Side-chain edits to a minibinder against a Bacteroidota GIY-YIG domain-containing protein

A histidine stands out on the helical face of the target, a GIY-YIG domain-containing protein from Bacteroidota. Able both to form hydrogen bonds and to pack against other rings, it lies just ahead of an arginine and a run of lysines. An 89-residue minibinder is modelled against this surface. Every structure and outcome described here is computed, so each verdict reflects a prediction and not an assay.

Target sequence, which may be one domain of the protein: MKETIKPISIEIKGKTLESAYSVYIVVVYYGSKKYFYIGQTGDTKAISARSPFYRISAHLSYYAKSSQNQIFEGMADLLGKTYSDRESMENILKESTIQIHSFPVIAFSYKTKEANDLDTHHNHRKIVLKIEKAAIKWLAKHKKEHFILNKNYNKIPQNCVDVLSEDSHFIQITQFLQKLIDSENPLETK

Starting binder sequence: GLEQYFTAAYMEQLLAQLQQAFESGDYKAFDQILDLMEDIVFMKGEAVEAAGGDDGDDDDNGDGILSLNQLEDYYDEAFDIYFDYLAAR

Predicted complex (target, then binder):
Amino acid sequence: MKETIKPISIEIKGKTLESAYSVYIVVVYYGSKKYFYIGQTGDTKAISARSPFYRISAHLSYYAKSSQNQIFEGMADLLGKTYSDRESMENILKESTIQIHSFPVIAFSYKTKEANDLDTHHNHRKIVLKIEKAAIKWLAKHKKEHFILNKNYNKIPQNCVDVLSEDSHFIQITQFLQKLIDSENPLETK
Amino acid sequence: GLEQYFTAAYMEQLLAQLQQAFESGDYKAFDQILDLMEDIVFMKGEAVEAAGGDDGDDDDNGDGILSLNQLEDYYDEAFDIYFDYLAAR
């Protein structure tokens, strides 16, 4: 008798790749804890704003340094592991469930004159950078027993939460974060 | 060229000027300095892209030229002062 090989498959809906200046949340469920990373998608190398889902392979890469590897480098630090230890990092990855949630704030189109205007790009980046920093600071105060992977989050001034307190996107993102903080860990059995 | 703008000494000078502009209420100067710091980051980003993305993204260990990540860290500090400015308005 010969065993049948079964594929391991994932599906990515193309709508998740739509371009926008976005704020995004990565949550890693590992053990009984949640590990949060908050980022934004305004590019510093070109006038562009891509979906965070283009960065999935970089977020999962544990063998190469880049600004997008902070998630598993941060996980290794918190767990007392060496980031370059492939066996340890592979064990963390295979015991994890990883979710990425993107909040498109400002649409981006390569076809518009605004997409080729550096001043507009910088203004749009400032909008999502404000929301990103405020969301990180809000999370630091509300995370309970869970963790933040963003480095230097303690340096973010508290007044940023107040500055953004009436911003519709900030409100929606923090409501979603609260739901994630309070939700059951999908790795737990009931 | 542009390398004179990509140094720790210059970025520290701009941060100090940004803080002074905020404290003195010179909001025109504040806006100009913040925009300049962002332009410097983007100029570095464009240079990295032109070189095929081959900046190493990490520390620059010997010529005094900051990496894109290091310049972004300076802009990140500037953005913290920007929140104080926004709160005061």

The histidine is the target's His122. In the starting complex, the binder's second helix meets it, along with Arg125, Lys126 and the target loop from Thr44 to Ile47. The binder's third helix also touches that loop, then runs past Leu129, Lys130 and Lys133 towards Pro157 and Val163. Each mutant carries one binder edit and is compared with the working design, meaning the best design so far.

The first mutant is E38F. In the binder's second helix, Glu38 packs against the target's His122 and forms salt bridges with Arg125 and Lys126. The mutant is predicted to engage the target more strongly than the starting binder, and it becomes the working design. Phe38 lies against the target's Leu118, His121, His122 and Arg125. Nearby, the binder's Asp35 and Tyr75 gain hydrogen bonds to His122, while Asp39 loses its own, and Leu34 and Asp35 lose their hold on Lys126. A ring covering leucine, histidines and the arginine stem is probably worth more here than salt bridges that compete with water, although the rearranged hydrogen bonds may contribute.

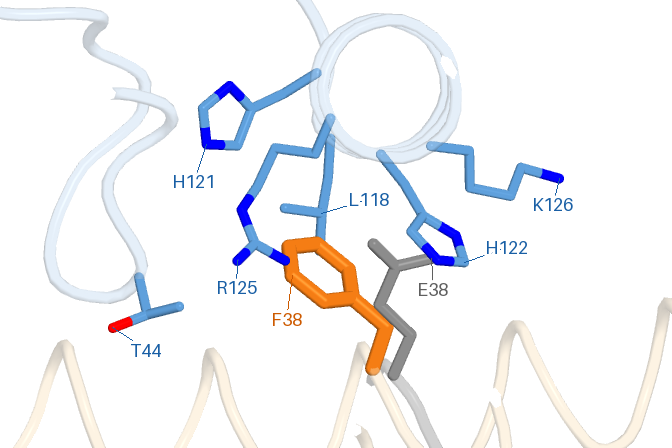
E38F beside target residues including Leu118, His121, His122 and Arg125, with the old side chain in gray, the new one in orange and the target's residues in blue. These views use one predicted model apiece and draw its polar contacts as dashes; only those that persist from model to model count as bonds in the text.

Y82F removes the hydroxyl from Tyr82, a third-helix residue of the binder that now rests on the target's Lys126. One would expect this mutant to bind far more weakly than the working design, and the edit is dropped. Phe82 still rests on Lys126, so the contacts do not explain the loss. The hydroxyl appears to matter, though its role is unclear.

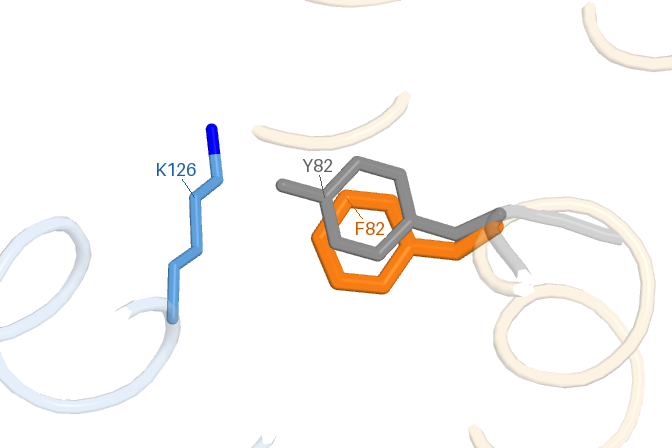
Y82F next to the target's Lys126, with the old binder superimposed on the new pose.

L34F enlarges the binder's Leu34, which only grazes the target's His122 and Lys126 from the second helix. After this edit, the modelled binder holds on about as tightly as the working design, which is retained. Phe34 does settle against Lys126, but leaning on a flexible lysine at the margin of the interface seems to add little.

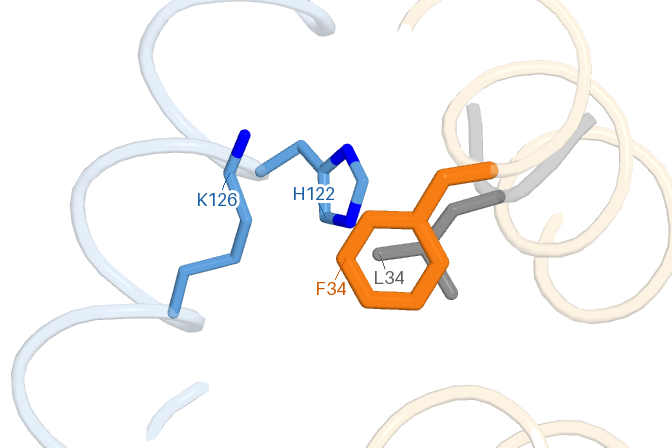
L34F with the target's His122 and Lys126.

F79M concerns the binder's third helix, where Phe79 sits among the target's Lys126, Leu129, Lys130 and Lys133. Under this edit, predicted binding is worse, so phenylalanine stays. Met79 keeps the other partners but misses Lys130, and the binder's Phe83 slips off the target's Pro157. Lysines have long hydrocarbon stems beneath their charged tips, and a broad, rigid ring probably fills the space between them better than a slender, flexible methionine.

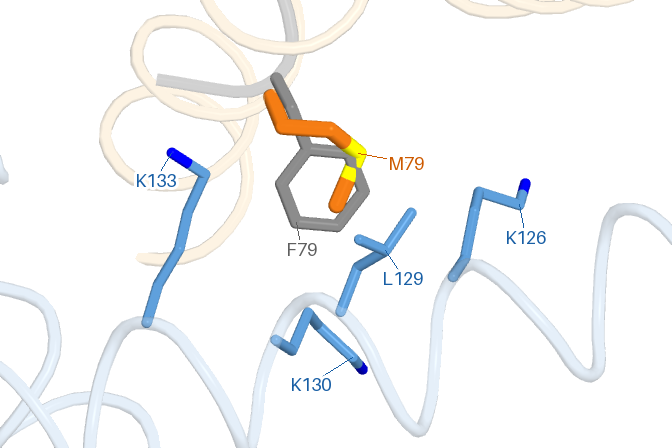
F79M among the target's Lys126, Leu129, Lys130 and Lys133.

V41Q replaces the binder's Val41, which packs against the target's Thr44 from the second helix. According to the model, the edit probably lowers affinity by a large margin, and it is discarded. Gln41 still touches Thr44 and adds a hydrogen bond to Arg125. However, the binder's Phe38 leaves Leu118 and His121 for Lys126, which Leu34 and Asp35 also take up, and Asp35 loses its hydrogen bond to His122. The longer, polar side chain may crowd the neighbouring ring out of its seat, at a cost that the new hydrogen bond does not repay.

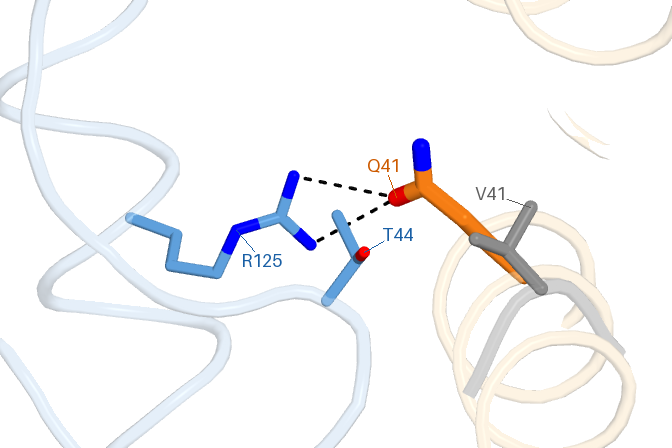
V41Q with the target's Thr44 and Arg125.

D80Y alters Asp80, in the binder's third helix, which forms a salt bridge with the target's Lys133 and touches Pro157. The mutant is computed to engage the target more strongly than the working design and takes its place, carrying both E38F and D80Y forward. Tyr80 packs against Lys133, Lys155, Ile156 and Pro157. Its ring probably covers proline, isoleucine and lysine surfaces that the short aspartate leaves largely open. The binder's Asp76 still supplies Lys133 with a charged partner, which may make the lost salt bridge easier to spare.

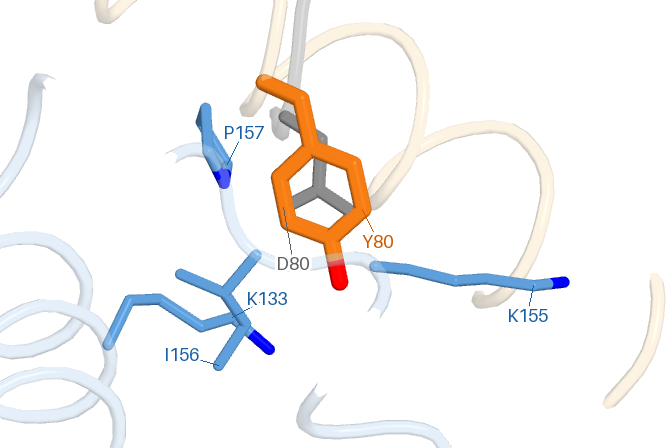
D80Y against the target's Lys133, Lys155, Ile156 and Pro157.

D63N neutralises Asp63, a binder loop residue with no lasting contact with the target. One would expect the mutant to bind about as tightly as the working design, and the edit is not adopted. Asn63 finds no stable partner either, so this charge presumably lies too far from the site to matter.

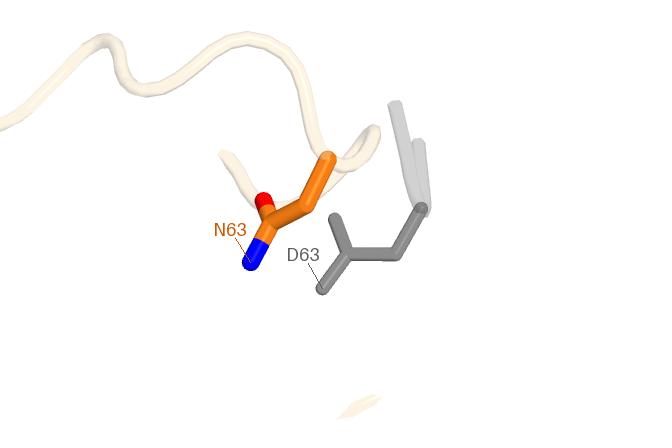
D63N, with no target residue near enough to be drawn.

E49A shortens Glu49 in the binder's second helix, where it merely brushes the target's Lys45. After the edit, the predicted grip is much the same, and the working design stands. Ala49 brushes Lys45 just as lightly. Despite their opposite charges, the glutamate and lysine apparently have no pairing worth preserving.

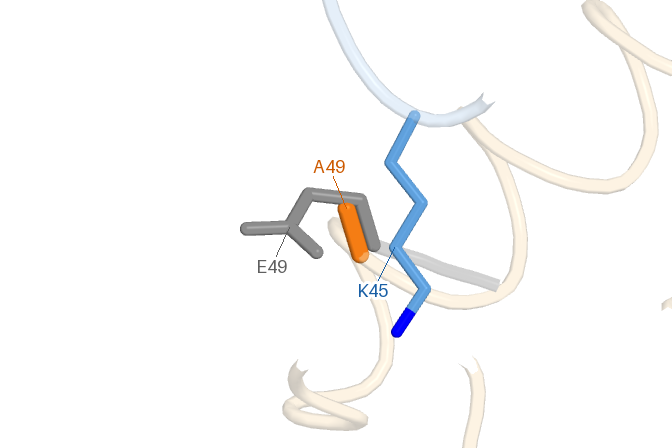
E49A near the target's Lys45.

Y75H changes Tyr75, which reaches from the binder's third helix to form a hydrogen bond with the target's His122. Under this edit, computed binding is worse, and tyrosine is kept. His75 makes only glancing contact with Leu129. The binder's Asp35 turns from His122 to a salt bridge with Lys126, while Phe38 leaves Leu118 and picks up Lys126 and Leu129. The shorter ring probably cannot span the gap to His122, and it gains no firm partner in exchange.

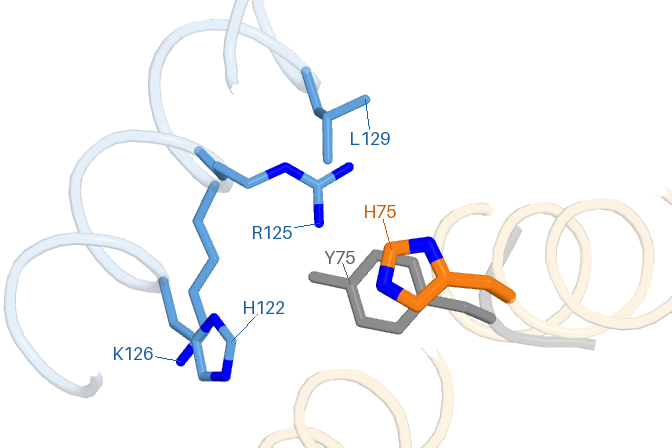
Y75H with the target's His122, Arg125, Lys126 and Leu129.

Y75T puts a smaller hydroxyl-bearing residue in place of the same tyrosine, the hydrogen-bonding partner of the target's His122. The model suggests that this edit lowers affinity, and it is set aside. Thr75 has no consistent contact with the target. The binder's Asp35 again leaves His122 and Phe38 leaves Leu118, both joining Leu34 at Lys126, from which Tyr82 withdraws. A hydroxyl seems to be of little use here without the length to deliver it.

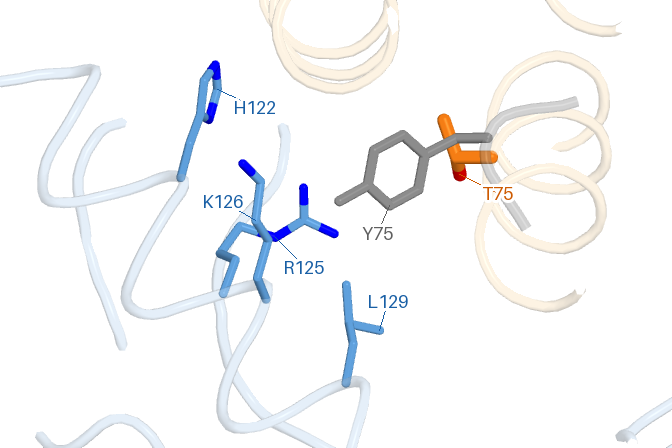
Y75T with the target's His122, Arg125, Lys126 and Leu129.

D39I makes a hydrophobic residue of the binder's Asp39, which now only skims the target's Leu118 from the second helix. The mutant is predicted to engage the target about as strongly as the working design, so the aspartate remains. Ile39 comes into no closer contact with Leu118. A nonpolar side chain would suit leucine, but this one probably sits too far away to bury much surface.

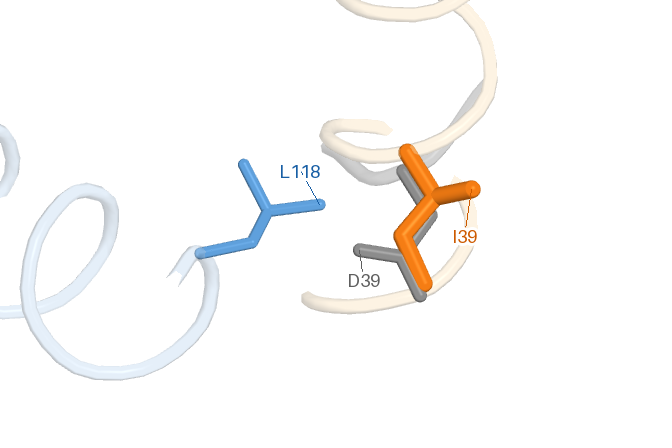
D39I near the target's Leu118.

F42Y adds a hydroxyl to the binder's Phe42, which projects from the second helix onto the target's Thr44, Lys45, Ala46, Ile47 and Leu118. One would expect this mutant to bind more weakly than the working design, and it is not pursued. Tyr42 keeps Ala46, Ile47 and Leu118 but loses Thr44 and Lys45. The hydroxyl gains no hydrogen bond to the target, and making room for it probably shifts the ring off part of the loop.

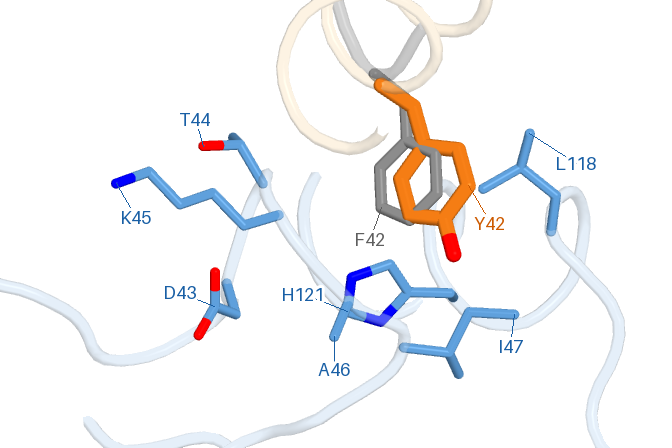
F42Y beside the target's loop from Asp43 to Ile47, with Leu118 and His121.

G53D adds an acidic side chain at Gly53, a binder loop position in faint contact with the target's Lys45. After this edit, the binder is expected to hold on about as tightly as the working design, which is left unchanged. Asp53 forms no persistent contact, probably because it faces solvent and does not pair with the lysine.

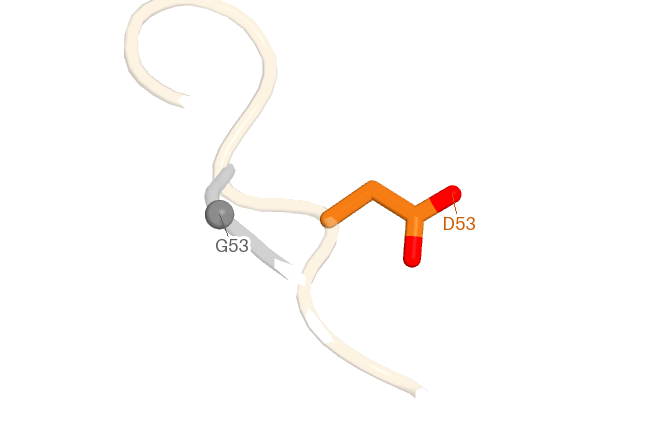
G53D, with no target residue close enough to appear.

D54R reverses the charge of the adjacent binder residue, Asp54, which lightly touches the target's Lys45 and Gln68. Predicted binding is essentially unaffected, and the edit is not carried forward. Arg54 has no regular partner on the target. Tolerance of either charge suggests that this part of the loop contributes little to recognition.

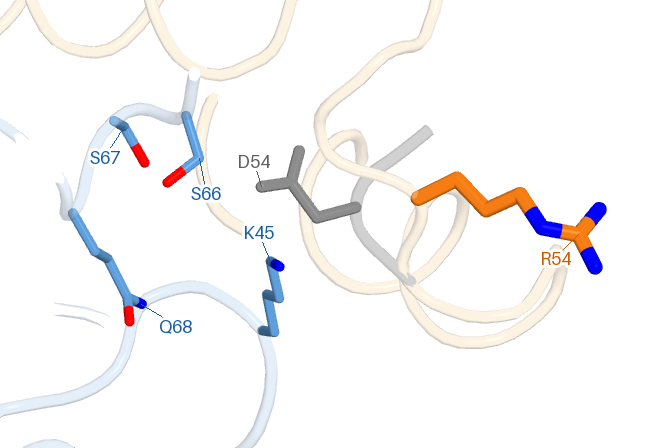
D54R near the target's Lys45, Ser66, Ser67 and Gln68.

Y75E returns to the binder's Tyr75 and its hydrogen bond with the target's His122, this time substituting an acid. In the model, the edit probably leaves affinity about the same, and the working design keeps its tyrosine. Glu75 forms a salt bridge with the target's Arg125, while the surrounding contacts shift just as they do with threonine. The salt bridge plausibly makes up for what is lost, a compensation that neither histidine nor threonine provides.

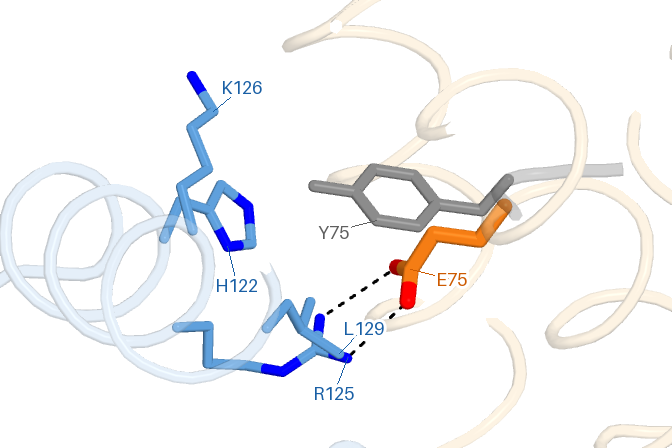
Y75E with the target's His122, Arg125, Lys126 and Leu129.

Y80W enlarges the binder's Tyr80, which lies on the target's Lys133, Lys155, Ile156 and Pro157. The mutant is computed to engage the target about as strongly as the working design, and tyrosine is retained. Trp80 keeps Lys133, Ile156 and Pro157 but gives up Lys155. Either ring seems to cover the core of this patch, with no benefit from extra bulk.

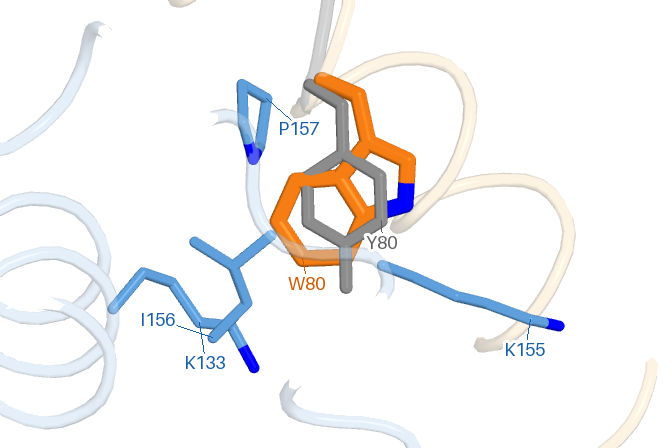
Y80W against the target's Lys133, Lys155, Ile156 and Pro157.

The best design overall is therefore E38F+D80Y. It is predicted to bind far more strongly than the starting binder, and its interface is modelled with confidence.

Final binder sequence: GLEQYFTAAYMEQLLAQLQQAFESGDYKAFDQILDLMFDIVFMKGEAVEAAGGDDGDDDDNGDGILSLNQLEDYYDEAFYIYFDYLAAR

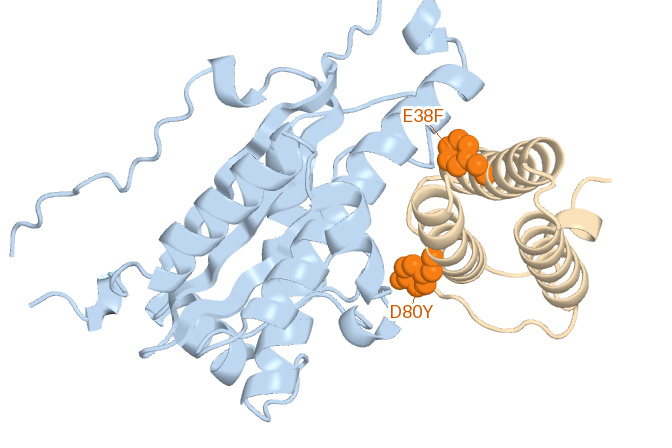
The final complex, with the target in pale blue, the binder in pale orange and the side chains that differ from the start as orange spheres.

Although this site is rich in positive charge, the predictions favour covering much of it with aromatic rings. On the binder's second helix, they favour phenylalanine at 38, over the target's Leu118, His121, His122 and Arg125, and phenylalanine at 42 against the Thr44 to Ile47 loop, with a compact valine between them at 41. On the third helix, they favour phenylalanine at 79 among the lysine stems, tyrosine or tryptophan at 80 beside Pro157, and tyrosine at 82. Position 75 appears to need a side chain that reaches a polar partner, either tyrosine to His122 or glutamate to Arg125. The binder's Leu68, Phe83 and Leu86 add packing, and Glu72, Asp76 and Asp84 add polar contacts, but their preferences are untested.

The substitutions to avoid, by these predictions, are above all glutamine at 41 and phenylalanine at 82, followed by tyrosine at 42, methionine at 79, and histidine or threonine at 75. The edits tried at the binder's peripheral positions 34, 39, 49, 53, 54 and 63 make little computed difference. The modelled gains come where a ring replaces an acid already in contact with the target and spreads over the surface around it.